Mutations in a minibinder against an invasion associated locus B family protein

The target is an invasion associated locus B family protein from Rhodospirillales; the sequence shown may be one domain of it.

Target sequence: MRWRGLLGGVMAALVSACLLQPAGAVDFSKSAADFGPEGAWSTQCDVDRMTDGKVCRLMIYRLFDDGKDVGFIALSVIPTGNDYHLFLTTSQGLVESCAIRVDRQPRIETHIATLNMCMFPNFMSGKVVDQFRNGASILVRVGFLRAGKRDIDFPLNGFSRNFEEMQRSLQ

Starting binder, 81 residues: MSEKVQEKLSRVFGKIFGALLDNGRYDEAVALVYAFHKKKDSPEAAAKFLKEAAKDFGGDFEDLEEILEEVVDEFEEEDDD

Structure prediction before any mutation:
Amino acid sequence: MRWRGLLGGVMAALVSACLLQPAGAVDFSKSAADFGPEGAWSTQCDVDRMTDGKVCRLMIYRLFDDGKDVGFIALSVIPTGNDYHLFLTTSQGLVESCAIRVDRQPRIETHIATLNMCMFPNFMSGKVVDQFRNGASILVRVGFLRAGKRDIDFPLNGFSRNFEEMQRSLQ
Amino acid sequence: MSEKVQEKLSRVFGKIFGALLDNGRYDEAVALVYAFHKKKDSPEAAAKFLKEAAKDFGGDFEDLEEILEEVVDEFEEEDDD
């Protein structure tokens, strides 16, 4: 169990919700803390020891408490071929659709959604990266199949520096 | 698909997806999302797809196979029993 280490499924009272993680929670092999502080963009790279090739991704996450459970919503920028995908993942719910809005730009929607995540293709070729570089914040809306919608804000400060760092590390 | 089944599938999917990311297998992680998205209207097909994907990770993911068997059993109860 992630955090069972000794986290025992996380925390005691507020923590008992984490000990009995809801069905449908996303279980990354690494904890969210491995990606730095909540609300800050971070780059994480791994090196293939056989080829010395690097694989890097960007991530930012928010924790939330809806009165019953502690959960997370995360954005990840993941290189794929000659472009990137932007993933939105949640610890809860069944995601039907997602939308993002940088500052007051028109919203961008995706219906490529399954279980606890959604995915926006063409991050660079669709010029979403330009909005992220020039923007101050992202409003994210997650549309759940039966649980309505949740809005979460992410700052964009630090995005450009982390994105450029990731690009340099990928050569 | 029932909420209970979808929650179990989400747990398994998340573990496989996270493992692909942690091993730098990003193109496969994206392919997994596309493939599963195409199967979202059939819980049985989705569960079988995840069982095949879990085999690629071997014994480290055997507990996921048990969860997927529970999903299949619930689906069969819903349909027949």

Every structure and every effect below is computed, by comparing how a structure prediction model rates the interface of each mutant and of the reference, the best design so far; nothing here is measured, and whether any of these designs really binds is unknown.

1. Q: Binder Phe36 lies in helix 2 and binder Ala46 in helix 3. What happens when the starting design takes F36L and A46Q together?

A: The pair is predicted to be strongly beneficial, and the mutant becomes the new reference. Phe36 packs against target Thr114 and Leu115, while the smaller Leu36 only grazes them. Ala46 has no steady target contact; Gln46 forms a hydrogen bond with target Thr114. Binder Tyr26 also gains a hydrogen bond to target Asp46. A polar side chain reaching a polar threonine is a plausible source of the gain, but the two mutations are not separated.

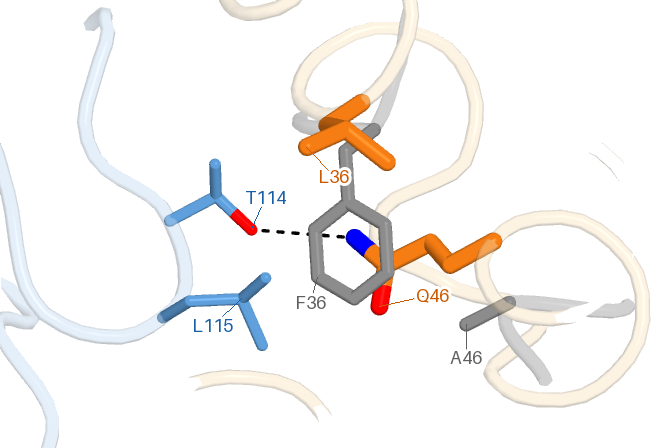
F36L and A46Q beside target Thr114 and Leu115, with the old side chains in gray, the new ones in orange and the target's residues in blue. Throughout, dashed lines are the polar contacts of just the one model drawn; the discussion ignores those that don't recur across predictions.

2. Q: Binder Val30, in helix 2, packs on target Thr80, His85 and Phe87. Does the slightly larger side chain of V30I change the prediction?

A: The mutation is predicted to be neutral, so the reference stays. Ile30 keeps all three contacts and adds target Met119. Elsewhere, binder Tyr26 loses its hydrogen bond and packing with target Asp46, while binder Gln46 begins to pack on target Leu115. Valine and isoleucine are both greasy and close in size, which probably explains why so little changes.

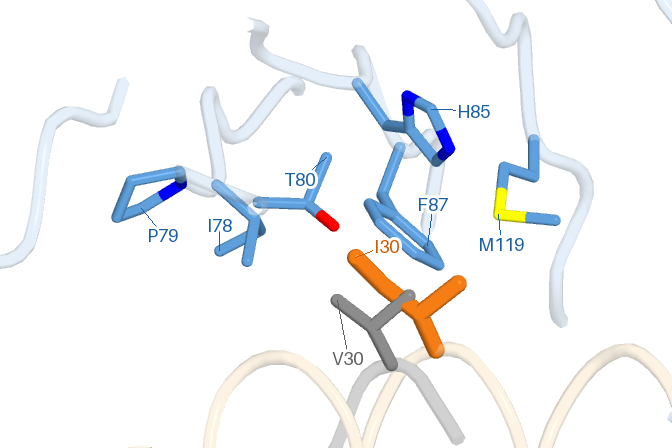
V30I among target Ile78, Thr80, His85, Phe87 and Met119.

3. Q: Binder Phe61 sits in helix 4. What does F61Y do, adding a hydroxyl group to the ring?

A: The predicted effect is neutral, and the reference is kept. Neither Phe61 nor Tyr61 makes a steady contact with the target. With no firm contact to gain or lose, a small change in polarity here would be expected to matter little at the interface.

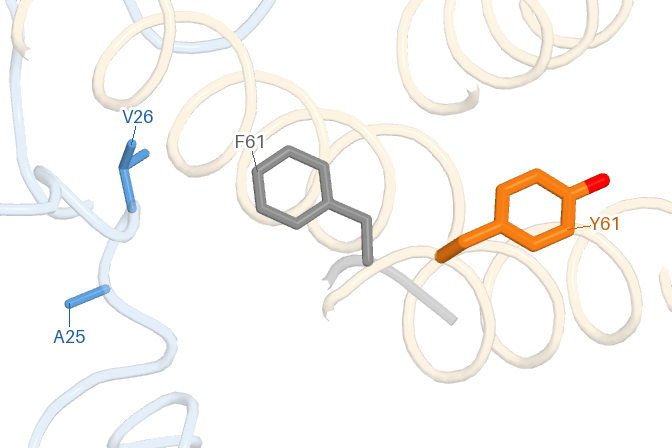
F61Y, with target Ala25 and Val26 the nearest residues drawn.

4. Q: Helix 1 of the binder holds Ser10, which packs on target Asn116, and Gly14, which comes only marginally near target Phe28. What if both become alanine, as S10A and G14A?

A: No real change is predicted: the double mutant is neutral and is not carried forward. Ala10 still packs on Asn116, and Ala14 lies lightly against target Asn116 and Met117. Binder Val33 stops packing on Met117. Since Ala10 keeps the contact without a hydroxyl group, serine's polarity is probably not important at this position.

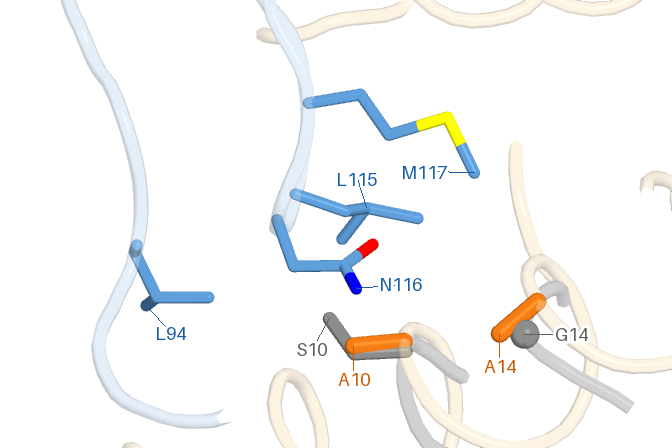
S10A and G14A near target Leu115, Asn116 and Met117.

5. Q: Binder Tyr26, in helix 2, hydrogen-bonds to target Asp46 and Arg57 and packs on Asp46, Val55, Cys56, Arg57, Ile78 and Pro79. What follows from Y26V combined with Q46Y?

A: The mutant is predicted to be deleterious, so the reference stands. Val26 keeps only Ile78 and picks up target Thr80, losing both hydrogen bonds. Tyr46 packs on target Leu115 but gives up Gln46's hydrogen bond to Thr114. The binder also shifts on the target. Valine is too small and nonpolar to replace what tyrosine does, a likely reason for the decline, though Q46Y may share the blame.

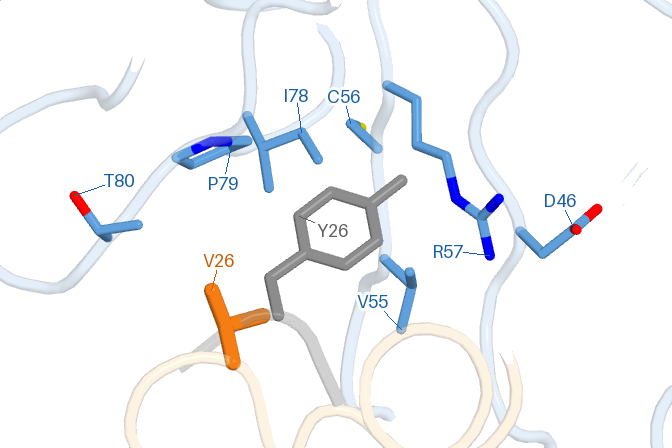
Y26V beside target Asp46, Val55, Cys56, Arg57, Ile78, Pro79 and Thr80.

6. Q: Binder Tyr34, also in helix 2, hydrogen-bonds to target His85 and packs on His85, Ile112 and Met119. How does the mutant fare with Y34D?

A: It is predicted to be neutral, and the reference does not change. Asp34 keeps only a light touch on Met119, and the binder shifts. Binder Tyr26 also loses its hydrogen bond to target Asp46. The lost contacts would suggest a penalty, yet none is predicted, and the contacts do not explain why.

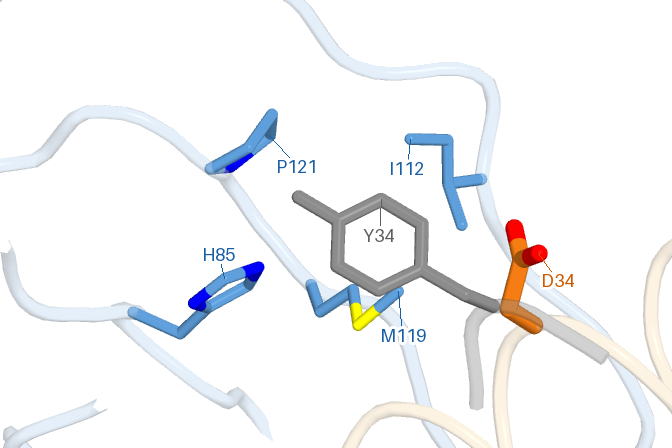
Y34D near target His85, Ile112 and Met119.

7. Q: Binder Phe17, in helix 1, packs on target Phe87 and Met117. What if it becomes threonine while Tyr34 does too, in the mutant F17T, Y34T?

A: The predicted effect is again neutral, leaving the reference in place. Thr17 still packs on both Phe87 and Met117, whereas Thr34 loses the hydrogen bond to His85 and nearly all of Tyr34's packing. In the shifted pose, binder Tyr26 hydrogen-bonds to the backbone of target Cys56. That new bond may offset some losses, but the balance cannot be assigned to either mutation.

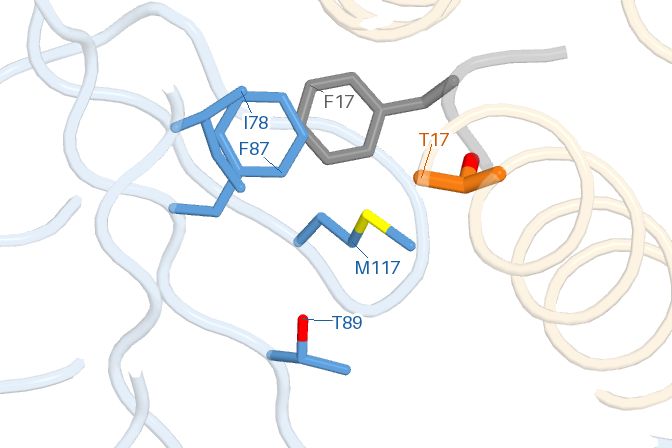
F17T near target Ile78, Phe87 and Met117.

8. Q: Binder Gly18, in helix 1, lies at the margin of target Phe28. Does filling that space with an aromatic side chain, G18Y, help?

A: The model predicts a neutral mutation, so Gly18 remains in the reference. Tyr18 does pack on Phe28, but the binder shifts and binder Val33 no longer packs on target Met117. One new aromatic contact is perhaps offset by the packing lost elsewhere.

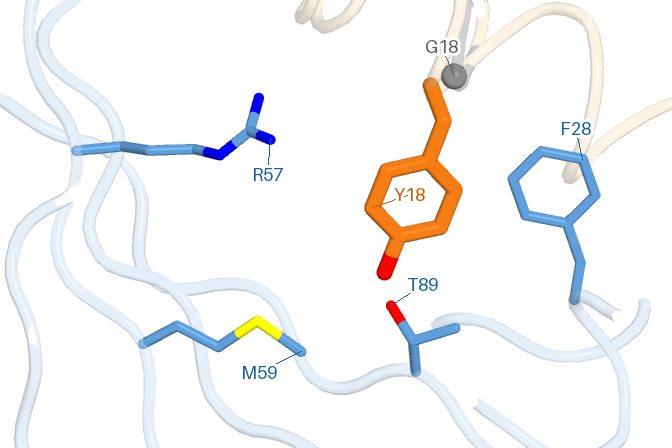
G18Y beside target Phe28.

9. Q: What does the mutant Y26S, L36P do, with both mutations in helix 2 of the binder?

A: It is predicted to be deleterious and is not carried forward. Ser26 makes one hydrogen bond, to the backbone of target Pro79, in place of Tyr26's two hydrogen bonds and broad packing. Pro36 loses even the light contact Leu36 had with target Thr114 and Leu115, and binder Tyr34 loses its hydrogen bond to His85. Serine is too small to cover the surface under Tyr26, but proline also tends to disrupt helices, so the cause remains shared.

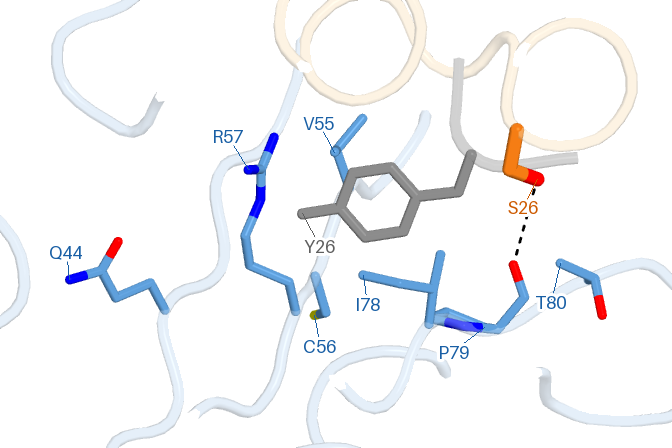
Y26S near target Val55, Cys56, Arg57, Ile78 and Pro79.

10. Q: Binder Ala19 is in helix 1 and Arg25 in the loop after it. What is the effect of A19L with R25Q?

A: The pair is predicted to be neutral, and the reference holds. Residue 19 has no steady target contact before or after. Arg25 only skims target Asp48, and Gln25 loses even that. Binder Tyr26 stops packing on target Asp46 but keeps its hydrogen bond there. Removing a positive charge costs little in the prediction, probably because Arg25 was not firmly engaged.

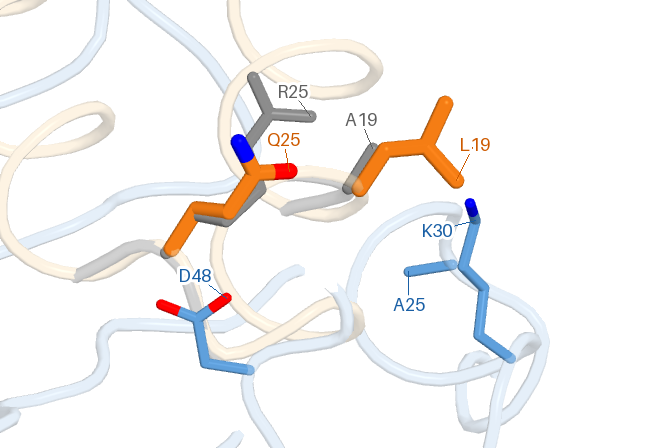
A19L and R25Q, with target Ala25, Lys30 and Asp48 drawn.

11. Q: Two greasy residues of helix 1, binder Leu9 on target Leu115 and binder Phe17 on target Phe87 and Met117, become histidine in L9H, F17H. Is the added polarity tolerated?

A: It appears so: the predicted effect is neutral, though the mutant does not replace the reference. His9 only skims Leu115, while His17 still packs on both of its target residues. The pose shifts, and binder Tyr26 exchanges its hydrogen bond to target Asp46 for one to the backbone of target Cys56. Histidine is still a flat ring, which may help it keep Phe17's contacts.

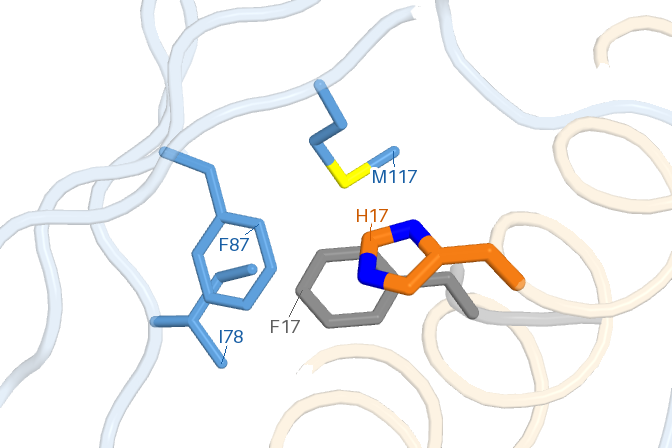
F17H near target Ile78, Phe87 and Met117, with the old binder laid onto the new pose.

12. Q: Can a long, positively charged side chain at binder position 10, in S10R, improve on serine?

A: Not in the prediction, which is neutral; Ser10 stays in the reference. Arg10 packs on target Gln92 as well as Asn116, so it reaches further. In the shifted pose, however, binder Glu3 loses its salt bridge with target Arg146. The extra reach and the lost charge pair may roughly cancel.

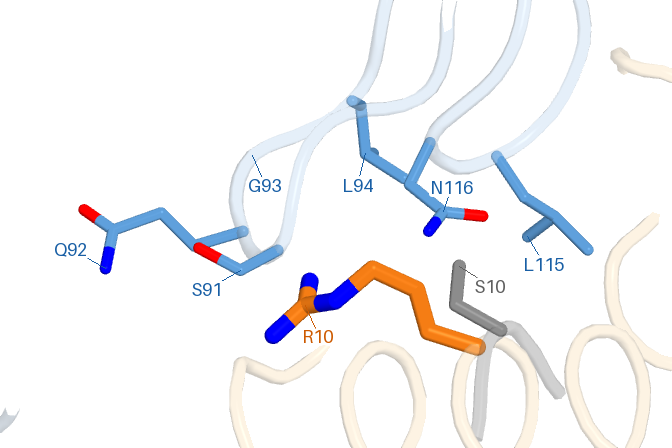
S10R beside target Gln92 and Asn116.

13. Q: Binder Val33, in helix 2, packs on target Phe87, Met117 and Met119. What happens when V33G removes its side chain?

A: The mutation is predicted to be beneficial, and this mutant becomes the reference, now carrying F36L, A46Q and V33G. Gly33 retains only faint contact with Met117 and Met119. The binder shifts: Tyr26 trades its hydrogen bond to target Asp46 for one to the backbone of target Cys56 and packs on target Leu170, while binder Val30 reaches target Ile78. Losing bulk may let the helix settle differently, but the contacts do not firmly explain the gain.

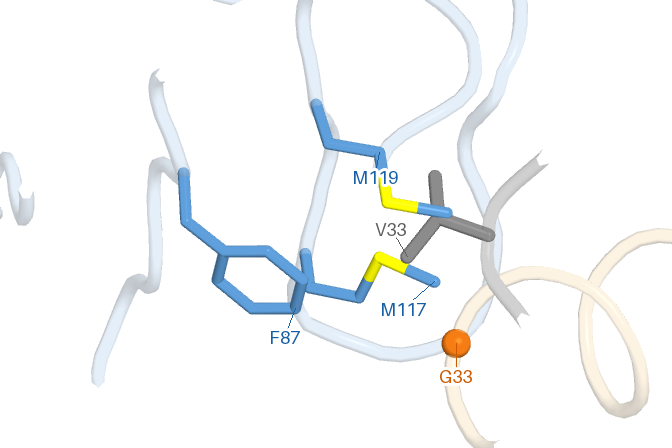
V33G near target Phe87, Met117 and Met119.

14. Q: Binder Lys15, in helix 1, packs on target Asp27, and binder Asp60 sits in helix 4. What do K15N and D60E do to the new reference?

A: They are predicted to be neutral together, so neither is kept. Asn15 gives up Asp27 for a slight touch on target Val26. Residue 60 makes no steady target contact in either form, and both forms are negatively charged. The shorter, uncharged Asn15 suggests that the lysine's contact with Asp27 is not essential.

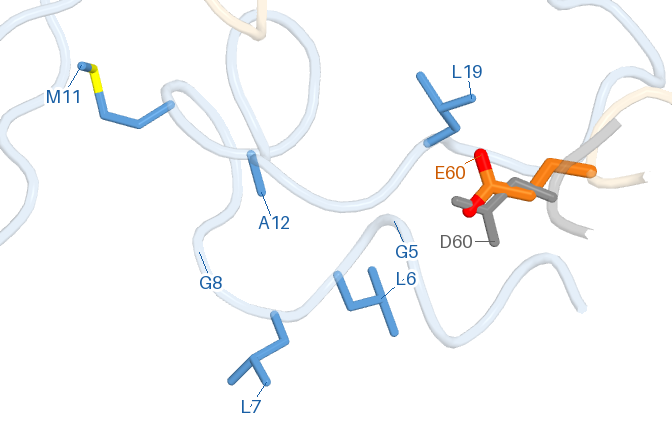
D60E, with target Leu6, Leu7, Met11 and other nearby residues drawn.

15. Q: Does a larger, aromatic side chain at binder position 64, in helix 4, matter when the mutation is L64F?

A: The prediction is neutral, and Leu64 remains. Neither residue steadily touches the target. The pose shifts, with binder Lys15 leaving target Asp27 and binder Asp27 packing on target Thr80. A greasy residue replaces another greasy one away from the target, so a small effect is unsurprising.

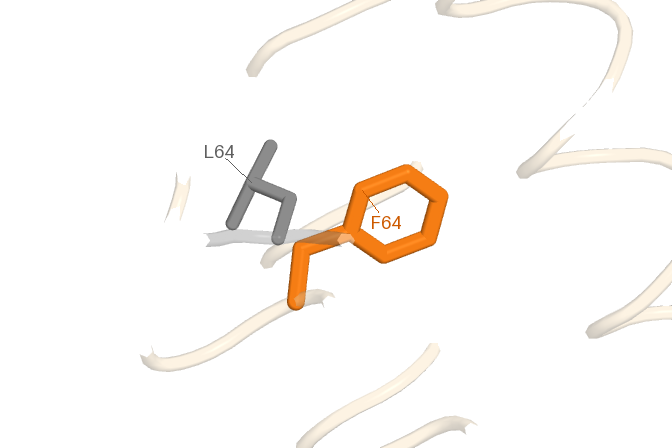
L64F, with the old binder laid onto the new pose and no target residue close enough to be drawn.

16. Q: Binder Phe13, in helix 1, packs on target Phe87 and Met117. How much is lost when F13A trims the ring away?

A: Little, according to the prediction: the mutation is neutral, and the reference is unchanged. Ala13 merely skims target Leu115 and Asn116. Binder Tyr26 also stops packing on target Leu170. The surrounding greasy contacts may compensate for the missing ring.

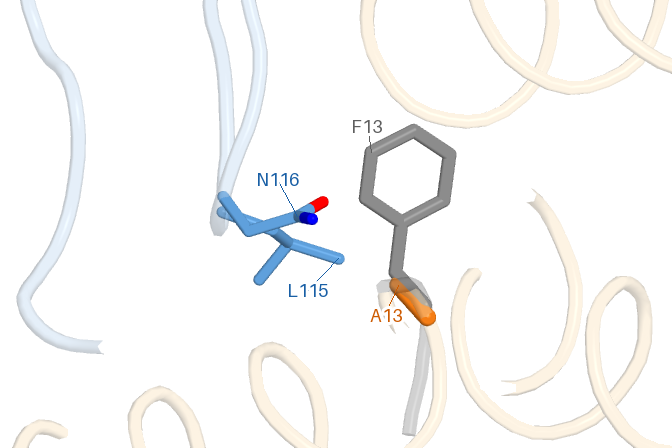
F13A near target Leu115 and Asn116, with the old binder laid onto the new pose.

17. Q: In the current reference, binder Tyr26 hydrogen-bonds to the backbone of target Cys56 and packs on Ile78, Pro79 and Leu170. Can a large greasy residue stand in for it, in the mutant L9A, Y26L?

A: The predicted effect is negative, so the reference is retained. Leu26 packs on target Val55, Ile78 and Pro79 but has no hydrogen bond to Cys56 and no contact with Leu170. Ala9 still packs on target Leu115. Leucine's lack of a polar group is a likely factor, although L9A is not excluded as a contributor.

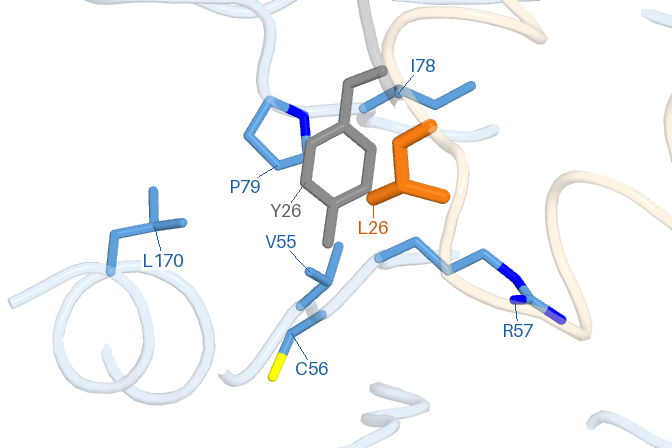
Y26L beside target Val55, Cys56, Ile78, Pro79 and Leu170.

18. Q: Binder Phe17 now packs on target Ile78 and Phe87, while Asp60 is free of the target. What comes of F17M together with D60W?

A: The mutant is predicted to be deleterious, and the reference remains. Met17 keeps Phe87 but loses Ile78. Trp60 gains packing on target Met11. Binder Tyr26 loses its hydrogen bond to the Cys56 backbone, and binder Leu21 stops packing on target Arg57. The new tryptophan contact evidently does not make up for these changes in the prediction, but the two mutations cannot be told apart.

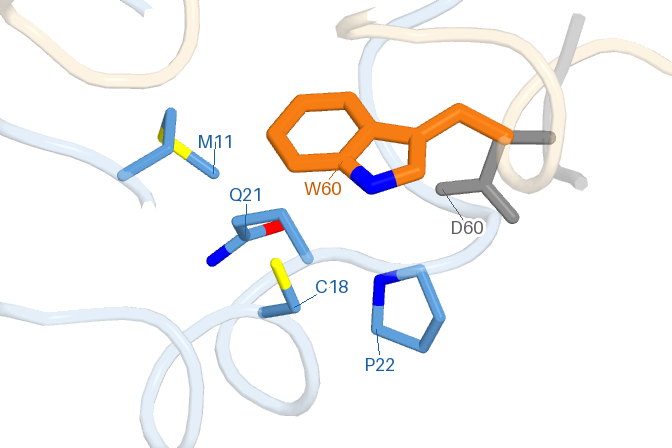
D60W near target Met11, with the old binder laid onto the new pose.

The best design overall is therefore the one carrying F36L, A46Q and V33G, predicted to be far better than the start.

Final binder sequence: MSEKVQEKLSRVFGKIFGALLDNGRYDEAVALGYALHKKKDSPEAQAKFLKEAAKDFGGDFEDLEEILEEVVDEFEEEDDD

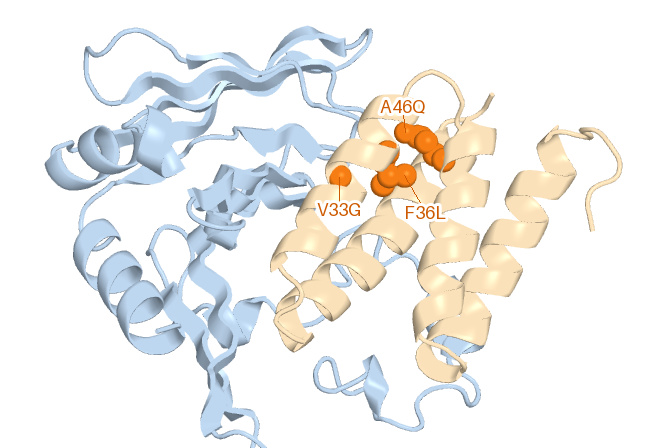
The whole final complex, with the target in pale blue, the binder in pale orange and the side chains that differ from the start as orange spheres.

What this target wants from a binder, as far as the predictions show, is first a tyrosine at position 26. It combines packing around target Ile78 and Pro79 with a hydrogen bond. Valine, serine and leucine there all appear in deleterious mutants, though always alongside a second mutation. Position 33 favors glycine over valine, the clearest single-mutation gain. Leu36 with Gln46 is favored as a pair, with Gln46 offering a polar partner to target Thr114.

Position 30 suits a greasy branched side chain, valine or isoleucine. Other contacts look more forgiving: position 10 accepts serine, alanine or arginine, Phe13 can shrink to alanine, and Tyr34 can become aspartate. Position 17 tolerates threonine or histidine in paired mutants, while methionine there comes with a loss that D60W may have caused.

The predictions favor keeping Tyr26 and advise caution with proline at position 36, tyrosine at 46 and tryptophan at 60, none of which is tested alone. They also warn against counting contacts as gains in themselves: G18Y and S10R each add one and are predicted to be neutral, while V33G gives up packing and is predicted to be beneficial.